Interviewer: The target is the HTH dtxR-type domain-containing protein from Enterococcus: MGTFSAEKEEYLKLISHYQNQNGIARTGHLAKKLSITKSSVTEMLQKLSKENFVKYVPYQGVYLTEKGVRYITYLNKKQMLLSCFLENSLKCSEEEMEGILDELEHIQNEVFFDKLEQYLKEV

The starting minibinder is: QHFYAFEFPDFVPEGYTLRDLVFVMNSSDRPFRRRYVRRLMEAESEEEAREIIREFIEEGKRRERERRAQ

Here is the predicted structure of the unmutated complex.
Amino acid sequence: MGTFSAEKEEYLKLISHYQNQNGIARTGHLAKKLSITKSSVTEMLQKLSKENFVKYVPYQGVYLTEKGVRYITYLNKKQMLLSCFLENSLKCSEEEMEGILDELEHIQNEVFFDKLEQYLKEV
Amino acid sequence: QHFYAFEFPDFVPEGYTLRDLVFVMNSSDRPFRRRYVRRLMEAESEEEAREIIREFIEEGKRRERERRAQ
């Protein structure tokens, strides 16, 4: 099941976004954006910190580790593969792609993305 | 695999980091990113991939500076 992994990925994307804007992602911003409590955010950040994706700094916020940066780069690559497929093969408009990308980018099966890349190189 | 260059430090050009790449990826629009992804899919060497990524980072940072100055 990819539910936990999808939630993890959404946190990392938001942390990357706010970190780029402010140098550090603040827990209050994450809580407001996700519409959940700060305690729930802190619990997930502790899990991500234990897995070495982020560095949680009490009273300041959170930033990505090197491992977290590499993982976000991989997530961005998945989004680019899907965007190319949706636009060029399925002829989706930009509006149609937004929701579809959000649903598909959390697919965890690496074989799927390997095959997608192979397919796109051959077309 | 040249399309995977974003994941391999060997393809990130000298003077830049993965954090630079992530910054441009997160601050740029989809058409901009797609142009460079398309070029990376066609790259035939590590050197070519590094140059494409260098251009992506440099142009992405330039566009962000101009956007913020407006």

Designer: All structures and outcomes here are predicted, not measured, and real binding may differ.

Interviewer: What is the expected outcome of swapping Arg35 to Glu in the binder's second helix?

Designer: Probably unchanged binding, so the starting design remains the current lead. The swap reverses a charge, but neither version has a reliable placement on the target, so there are no contacts to compare.

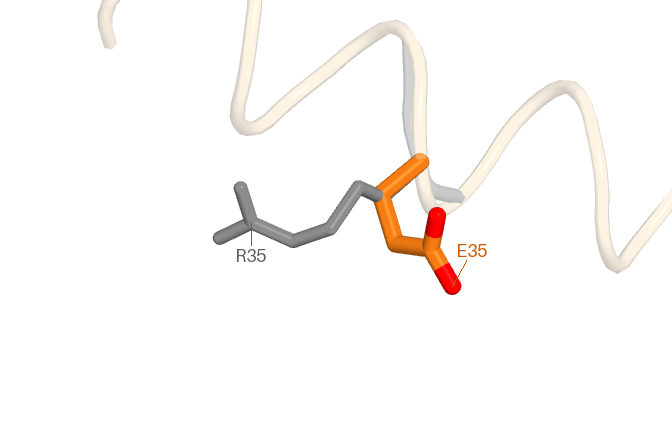
Binder Arg35 to Glu is overlaid with the old side chain gray and the new one orange; target residues, blue in close-ups, are too distant to appear. Here and below, any dashes link polar atoms that lie close in one sampled model; some don't hold up in repeat predictions, and the text doesn't count them.

Interviewer: Does Arg33 to Ile, in the same helix, tend to improve or spoil binding?

Designer: It tends to spoil predicted binding. A long, charged side chain becomes branched and nonpolar, but neither version docks convincingly, so contacts cannot explain the drop.

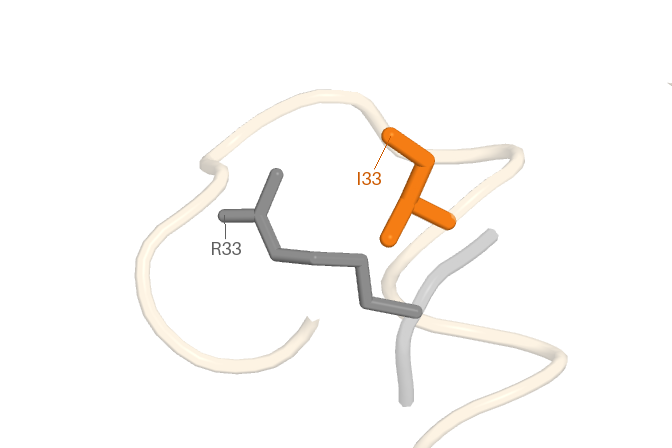
Binder Arg33 to Ile is overlaid, with no target residue near enough to draw.

Interviewer: How does Val37 to Met, also in that helix, stack up against the current lead?

Designer: Ahead in predicted binding, and it becomes the current lead. The previously unsettled binder now has a credible placement, with Met37 against the target's Met80 and Cys84. Methionine is longer and more flexible than valine, which probably lets it reach this nonpolar patch.

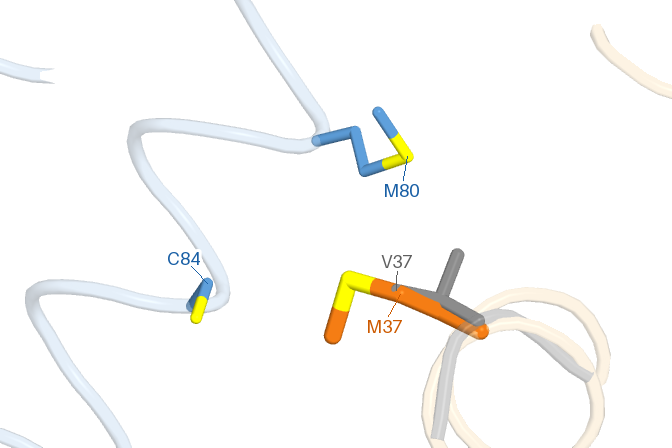
Binder Val37 to Met is overlaid beside target Met80 and Cys84.

Interviewer: What should we expect from Arg19 to Ile in the binder's first helix?

Designer: Probably diminished binding. Arg19 hydrogen-bonds to the backbone of target Leu64 and rests against target Val69. Isoleucine could offer nonpolar contact, but its side chain cannot make that bond, which may be why the binder loses its defined placement.

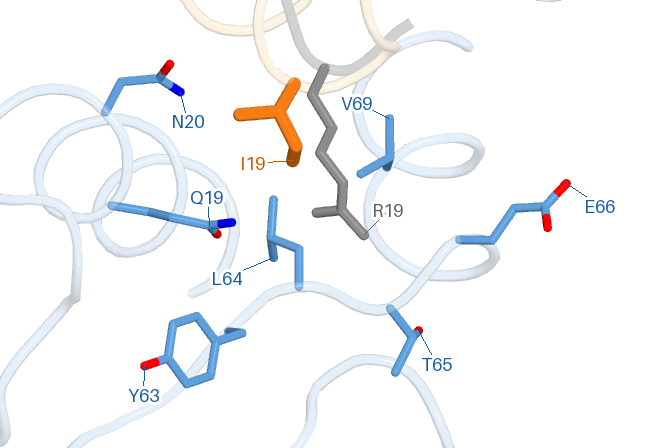
Binder Arg19 to Ile is shown near target Leu64, Glu66 and Val69.

Interviewer: Does Arg19 to Glu tend to help or hurt?

Designer: It tends to hurt predicted binding, and the docking becomes uncertain. Glutamate cannot replace arginine as a hydrogen-bond donor to the target's Leu64 backbone, and nearby target Glu66 may repel it.

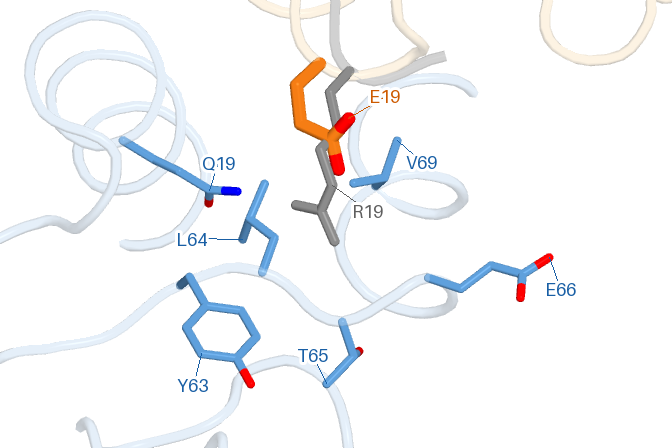
Binder Arg19 to Glu appears with target Leu64, Glu66 and Val69.

Interviewer: How does Arg30 to Glu, in the binder's second helix, compare with the current lead?

Designer: Behind it in predicted binding. Arg30 lies against target Leu101 and forms a salt bridge with target Asp102, while the variant has no dependable placement. A negative charge probably suits this acidic stretch poorly.

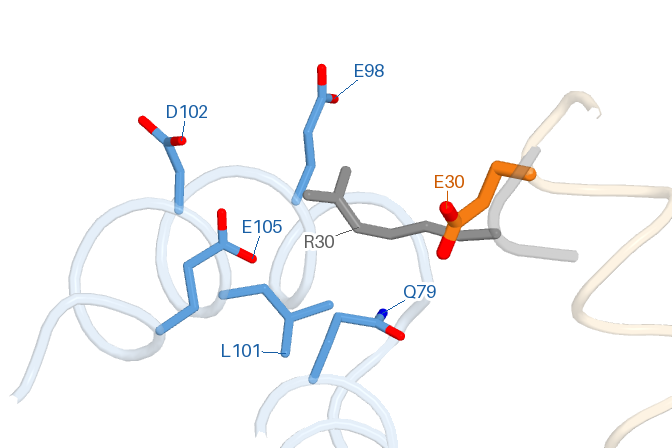
Binder Arg30 to Glu is shown near target Glu98, Leu101 and Asp102.

Interviewer: What is the expected outcome of Arg30 to Tyr?

Designer: Probably weaker binding, again without a settled arrangement in the prediction. Tyrosine could in principle cover target Leu101, but it cannot form the salt bridge. Together with the glutamate variant, this suggests that positive charge matters here.

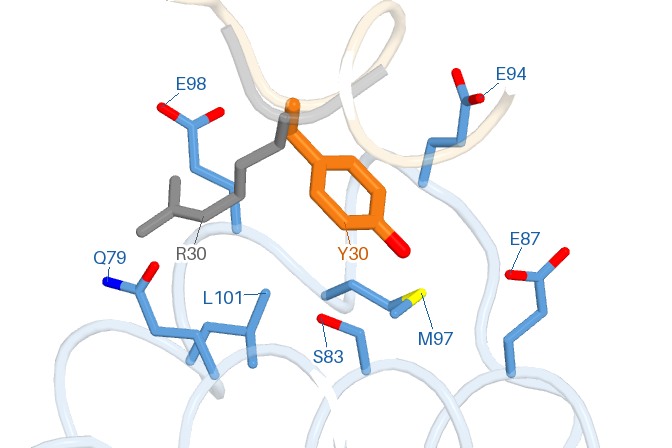
Binder Arg30 to Tyr appears among target Glu94, Met97, Glu98 and Leu101.

Interviewer: Back in the binder's first helix, does Arg19 to Lys improve or spoil things?

Designer: It tends to spoil predicted binding, and the docking is no longer reliable. Lysine keeps the charge, so charge alone seems insufficient. All the swaps at this position point to arginine's reach and flat, hydrogen-bonding tip as the fit for target Leu64 and Val69.

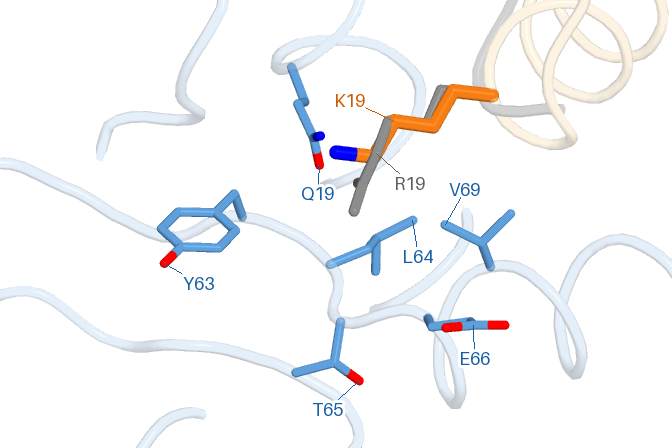
Binder Arg19 to Lys is shown with target Leu64, Glu66 and Val69.

Interviewer: Where does Ser27 to Leu, in the same helix, stand against the current lead?

Designer: Behind it, by prediction. Ser27 sits against target His17, and with leucine the binder finds no clear placement. The larger, nonpolar side chain may crowd a spot that accommodates a small polar one.

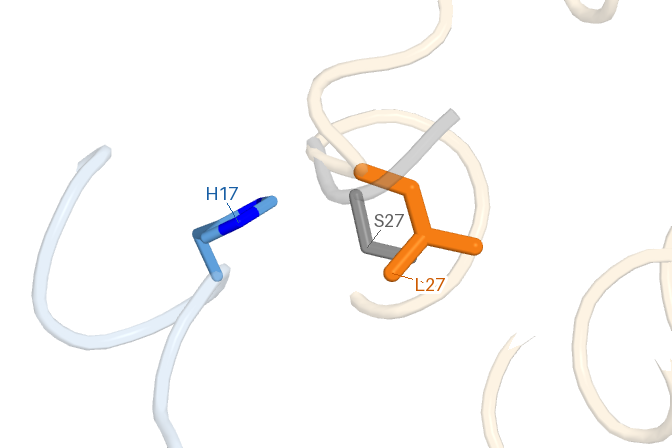
Binder Ser27 to Leu appears beside target His17.

Interviewer: What should we expect from Glu42 to Arg in the binder's second helix?

Designer: Greatly improved binding is predicted, so Arg42 joins Met37 in the current lead. Glu42 has no consistent target contact, and Arg42 only grazes target Val123, but the whole binder shifts. Its Leu18 now meets target Arg70, its Phe23 meets target Asn20, and its Asn26 hydrogen-bonds to target Ser16. Meanwhile binder Phe3 leaves target Lys121, and binder Phe6 leaves target Leu81 and Leu120.

Reversing the charge near target Glu122 might favor this arrangement, though Arg42's own contact does not explain so large a gain.

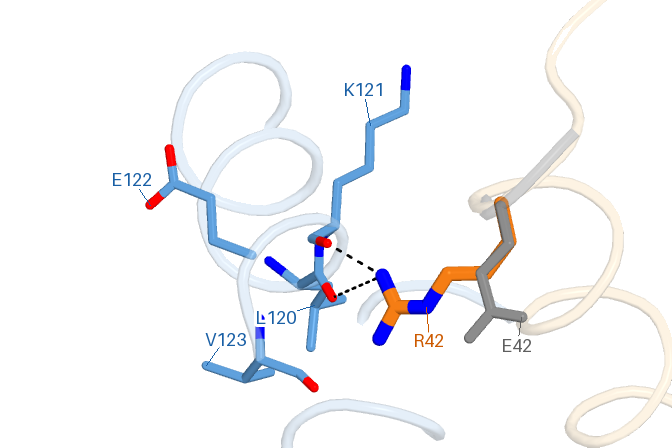
Binder Glu42 to Arg is overlaid near target Leu120, Lys121, Glu122 and Val123.

Interviewer: Does Pro31 to Ala, early in that helix, tend to help or hurt?

Designer: It seems to do neither in the prediction, so proline stays. Pro31 rests against target Glu94, whereas alanine only brushes it. That packing appears to contribute little.

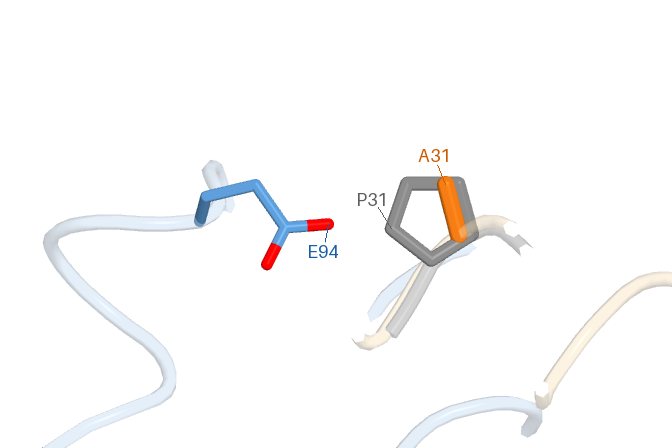
Binder Pro31 to Ala is shown beside target Glu94.

Interviewer: How does Asn26 to Thr, in the binder's first helix, stack up?

Designer: Far behind the current lead in predicted binding. Asn26 hydrogen-bonds to target Ser16 and touches target His17, while threonine meets target Lys13 instead. The binder shifts and regains its earlier Phe3 and Phe6 contacts, but its Arg30 loses a salt bridge to target Glu94, its Pro31 leaves that same residue, and its Arg33 leaves target Met80. Shorter, branched threonine probably cannot reproduce the hydrogen bond that helps position the helix.

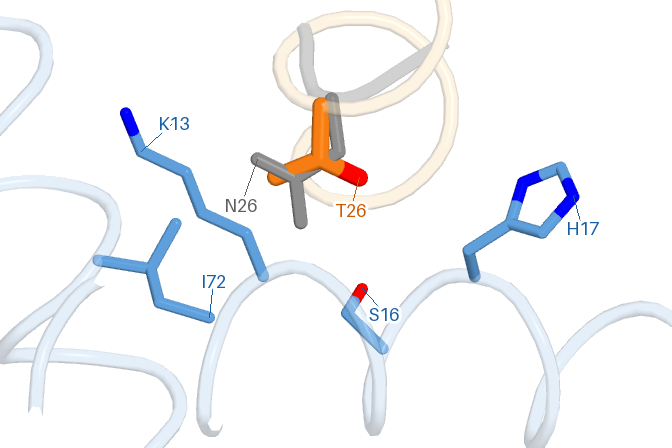
Binder Asn26 to Thr is overlaid near target Lys13, Ser16 and His17.

Interviewer: What is the expected outcome of Phe6 to Tyr, in a binder loop?

Designer: Probably unchanged binding, and Phe6 is retained. Neither ring makes a lasting target contact in this arrangement, so the added hydroxyl has no evident partner.

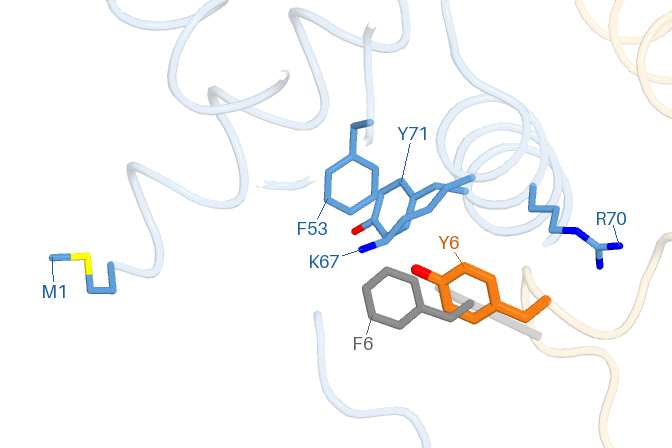
Binder Phe6 to Tyr appears with target Phe53, Lys67, Arg70 and Tyr71.

Interviewer: Does Gln1 to Arg, at the binder's N-terminus, improve or spoil binding?

Designer: The prediction suggests neither, so Gln1 stays. Glutamine only skims target Glu117 and Lys121, and arginine makes no persistent contact. This end seems too peripheral for the added charge to matter.

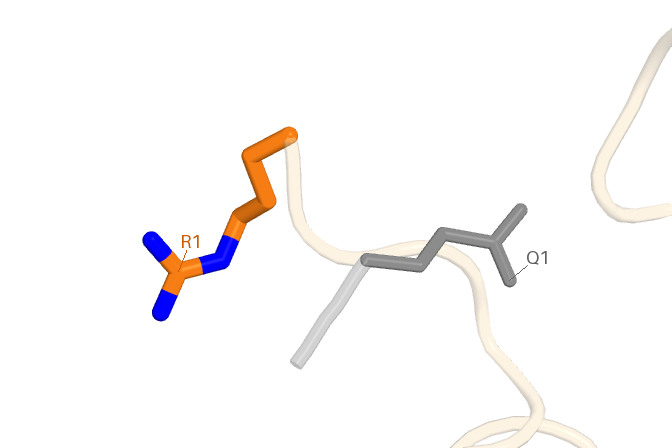
Binder Gln1 to Arg is overlaid, with no target residue within drawing distance.

Interviewer: How does Leu21 to His, in the binder's first helix, compare with the current lead?

Designer: Far behind in predicted binding, with no trustworthy docking. Leu21 makes only glancing contact with target Thr73, which hardly explains the loss. Leucine may support the binder's own nonpolar core, where the more polar histidine would fit poorly.

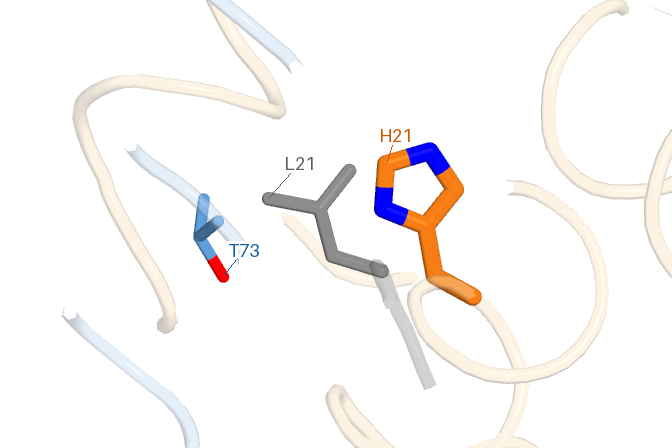
Binder Leu21 to His is shown beside target Thr73.

Interviewer: What should we expect from returning the binder's Met37 to Val?

Designer: Much weaker binding is expected. From the second helix, Met37 reaches the target's Lys77, Met80, Leu81 and Cys84, while valine reaches only Met80. The binder shifts, separating its Phe23 from target Asn20, its Arg34 from target Cys84 and its Met41 from target Leu120. Binder Phe3 and Phe6 return to target Lys121 and Leu81, respectively, without making up the loss. Methionine's reach seems important even with Arg42 present.

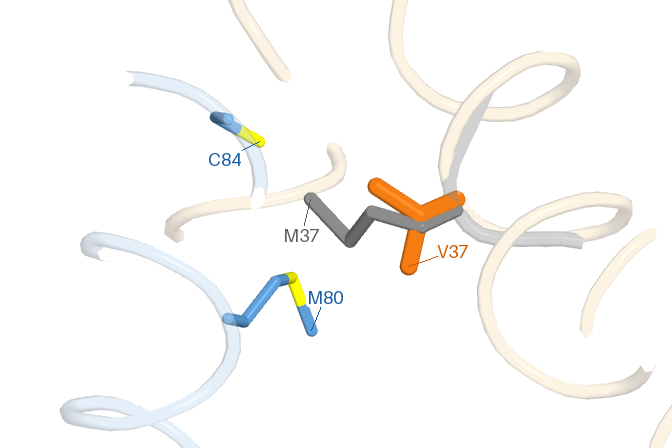
Binder Met37 to Val is overlaid beside target Met80 and Cys84.

Interviewer: Does Met41 to Leu, a turn further along that helix, tend to help or hurt?

Designer: It tends to improve predicted binding, and this variant becomes the current lead. Both side chains lie against target Leu120 and Lys121, and binder Met37 gives up its contact with target Lys77, so the contacts do not explain the gain. Less flexible leucine may simply fill the same space at a lower cost in motion.

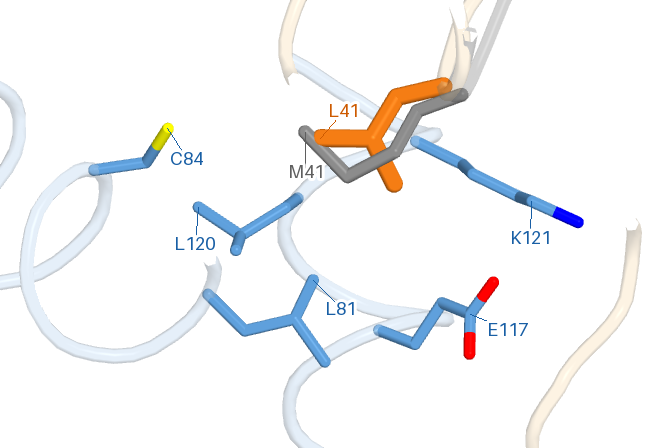
Binder Met41 to Leu appears among target Leu81, Cys84, Leu120 and Lys121.

Interviewer: How does Arg33 to Tyr, also in the second helix, stack up?

Designer: Far behind the current lead in predicted binding, so Arg33 stays. Both side chains touch target Met80, but other contacts change. Binder Asn26 gains a hydrogen bond to target Asn20, and binder Arg30 and Arg34 gain packing against target Glu94 and Met80, respectively. However, binder Arg19 loses its salt bridge to target Glu66, binder Met25 leaves target Met80, and binder Leu41 leaves target Leu120. Since isoleucine also fares worse here, arginine's flexibility or charge may matter.

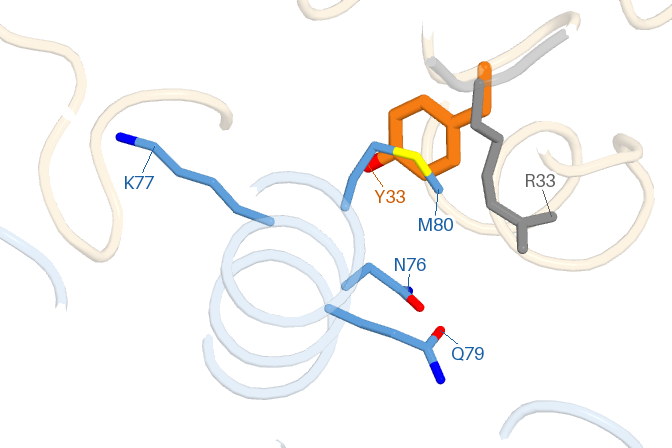
Binder Arg33 to Tyr is shown near target Asn76, Lys77, Gln79 and Met80.

Interviewer: Which design comes out best overall?

Designer: The one combining Val37 to Met, Glu42 to Arg and Met41 to Leu. It has a confidently modelled interface and is predicted to bind far better than the start.

Its sequence is: QHFYAFEFPDFVPEGYTLRDLVFVMNSSDRPFRRRYMRRLLRAESEEEAREIIREFIEEGKRRERERRAQ

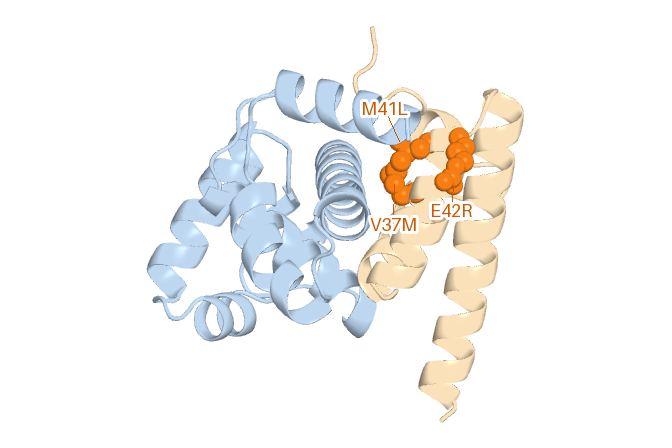
The final complex shows the target in pale blue and the binder in pale orange, with binder Met37, Leu41 and Arg42 as orange spheres.

Interviewer: What does this target want from a binder?

Designer: The predictions favor nonpolar packing from the binder's second helix: a long methionine at 37 against target Met80, Leu81 and Cys84, and leucine at 41 against target Leu120 and Lys121. Nearby, they favor arginines facing the target's acidic patch. Binder Arg30 pairs with target Glu94 and Glu98, binder Arg34 with target Glu87 and Glu94, and binder Arg38 with target Glu87, although no variant tests 34 or 38. Arginine is also preferred at binder positions 33 and 42, for less clear reasons.

On the binder's first helix, they favor precise polar contacts: Arg19 for the target's Leu64 backbone and Glu66, and Asn26 for target Ser16. Binder Leu21 and the small Ser27 are also worth keeping.

The swaps at binder positions 1, 6 and 31 make little predicted difference. The predictions argue against shortening the binder's Met37, making its Leu21 polar, putting a bulky residue at 27, or replacing its Arg19, Asn26, Arg30 or Arg33, even with a swap as conservative as lysine at 19.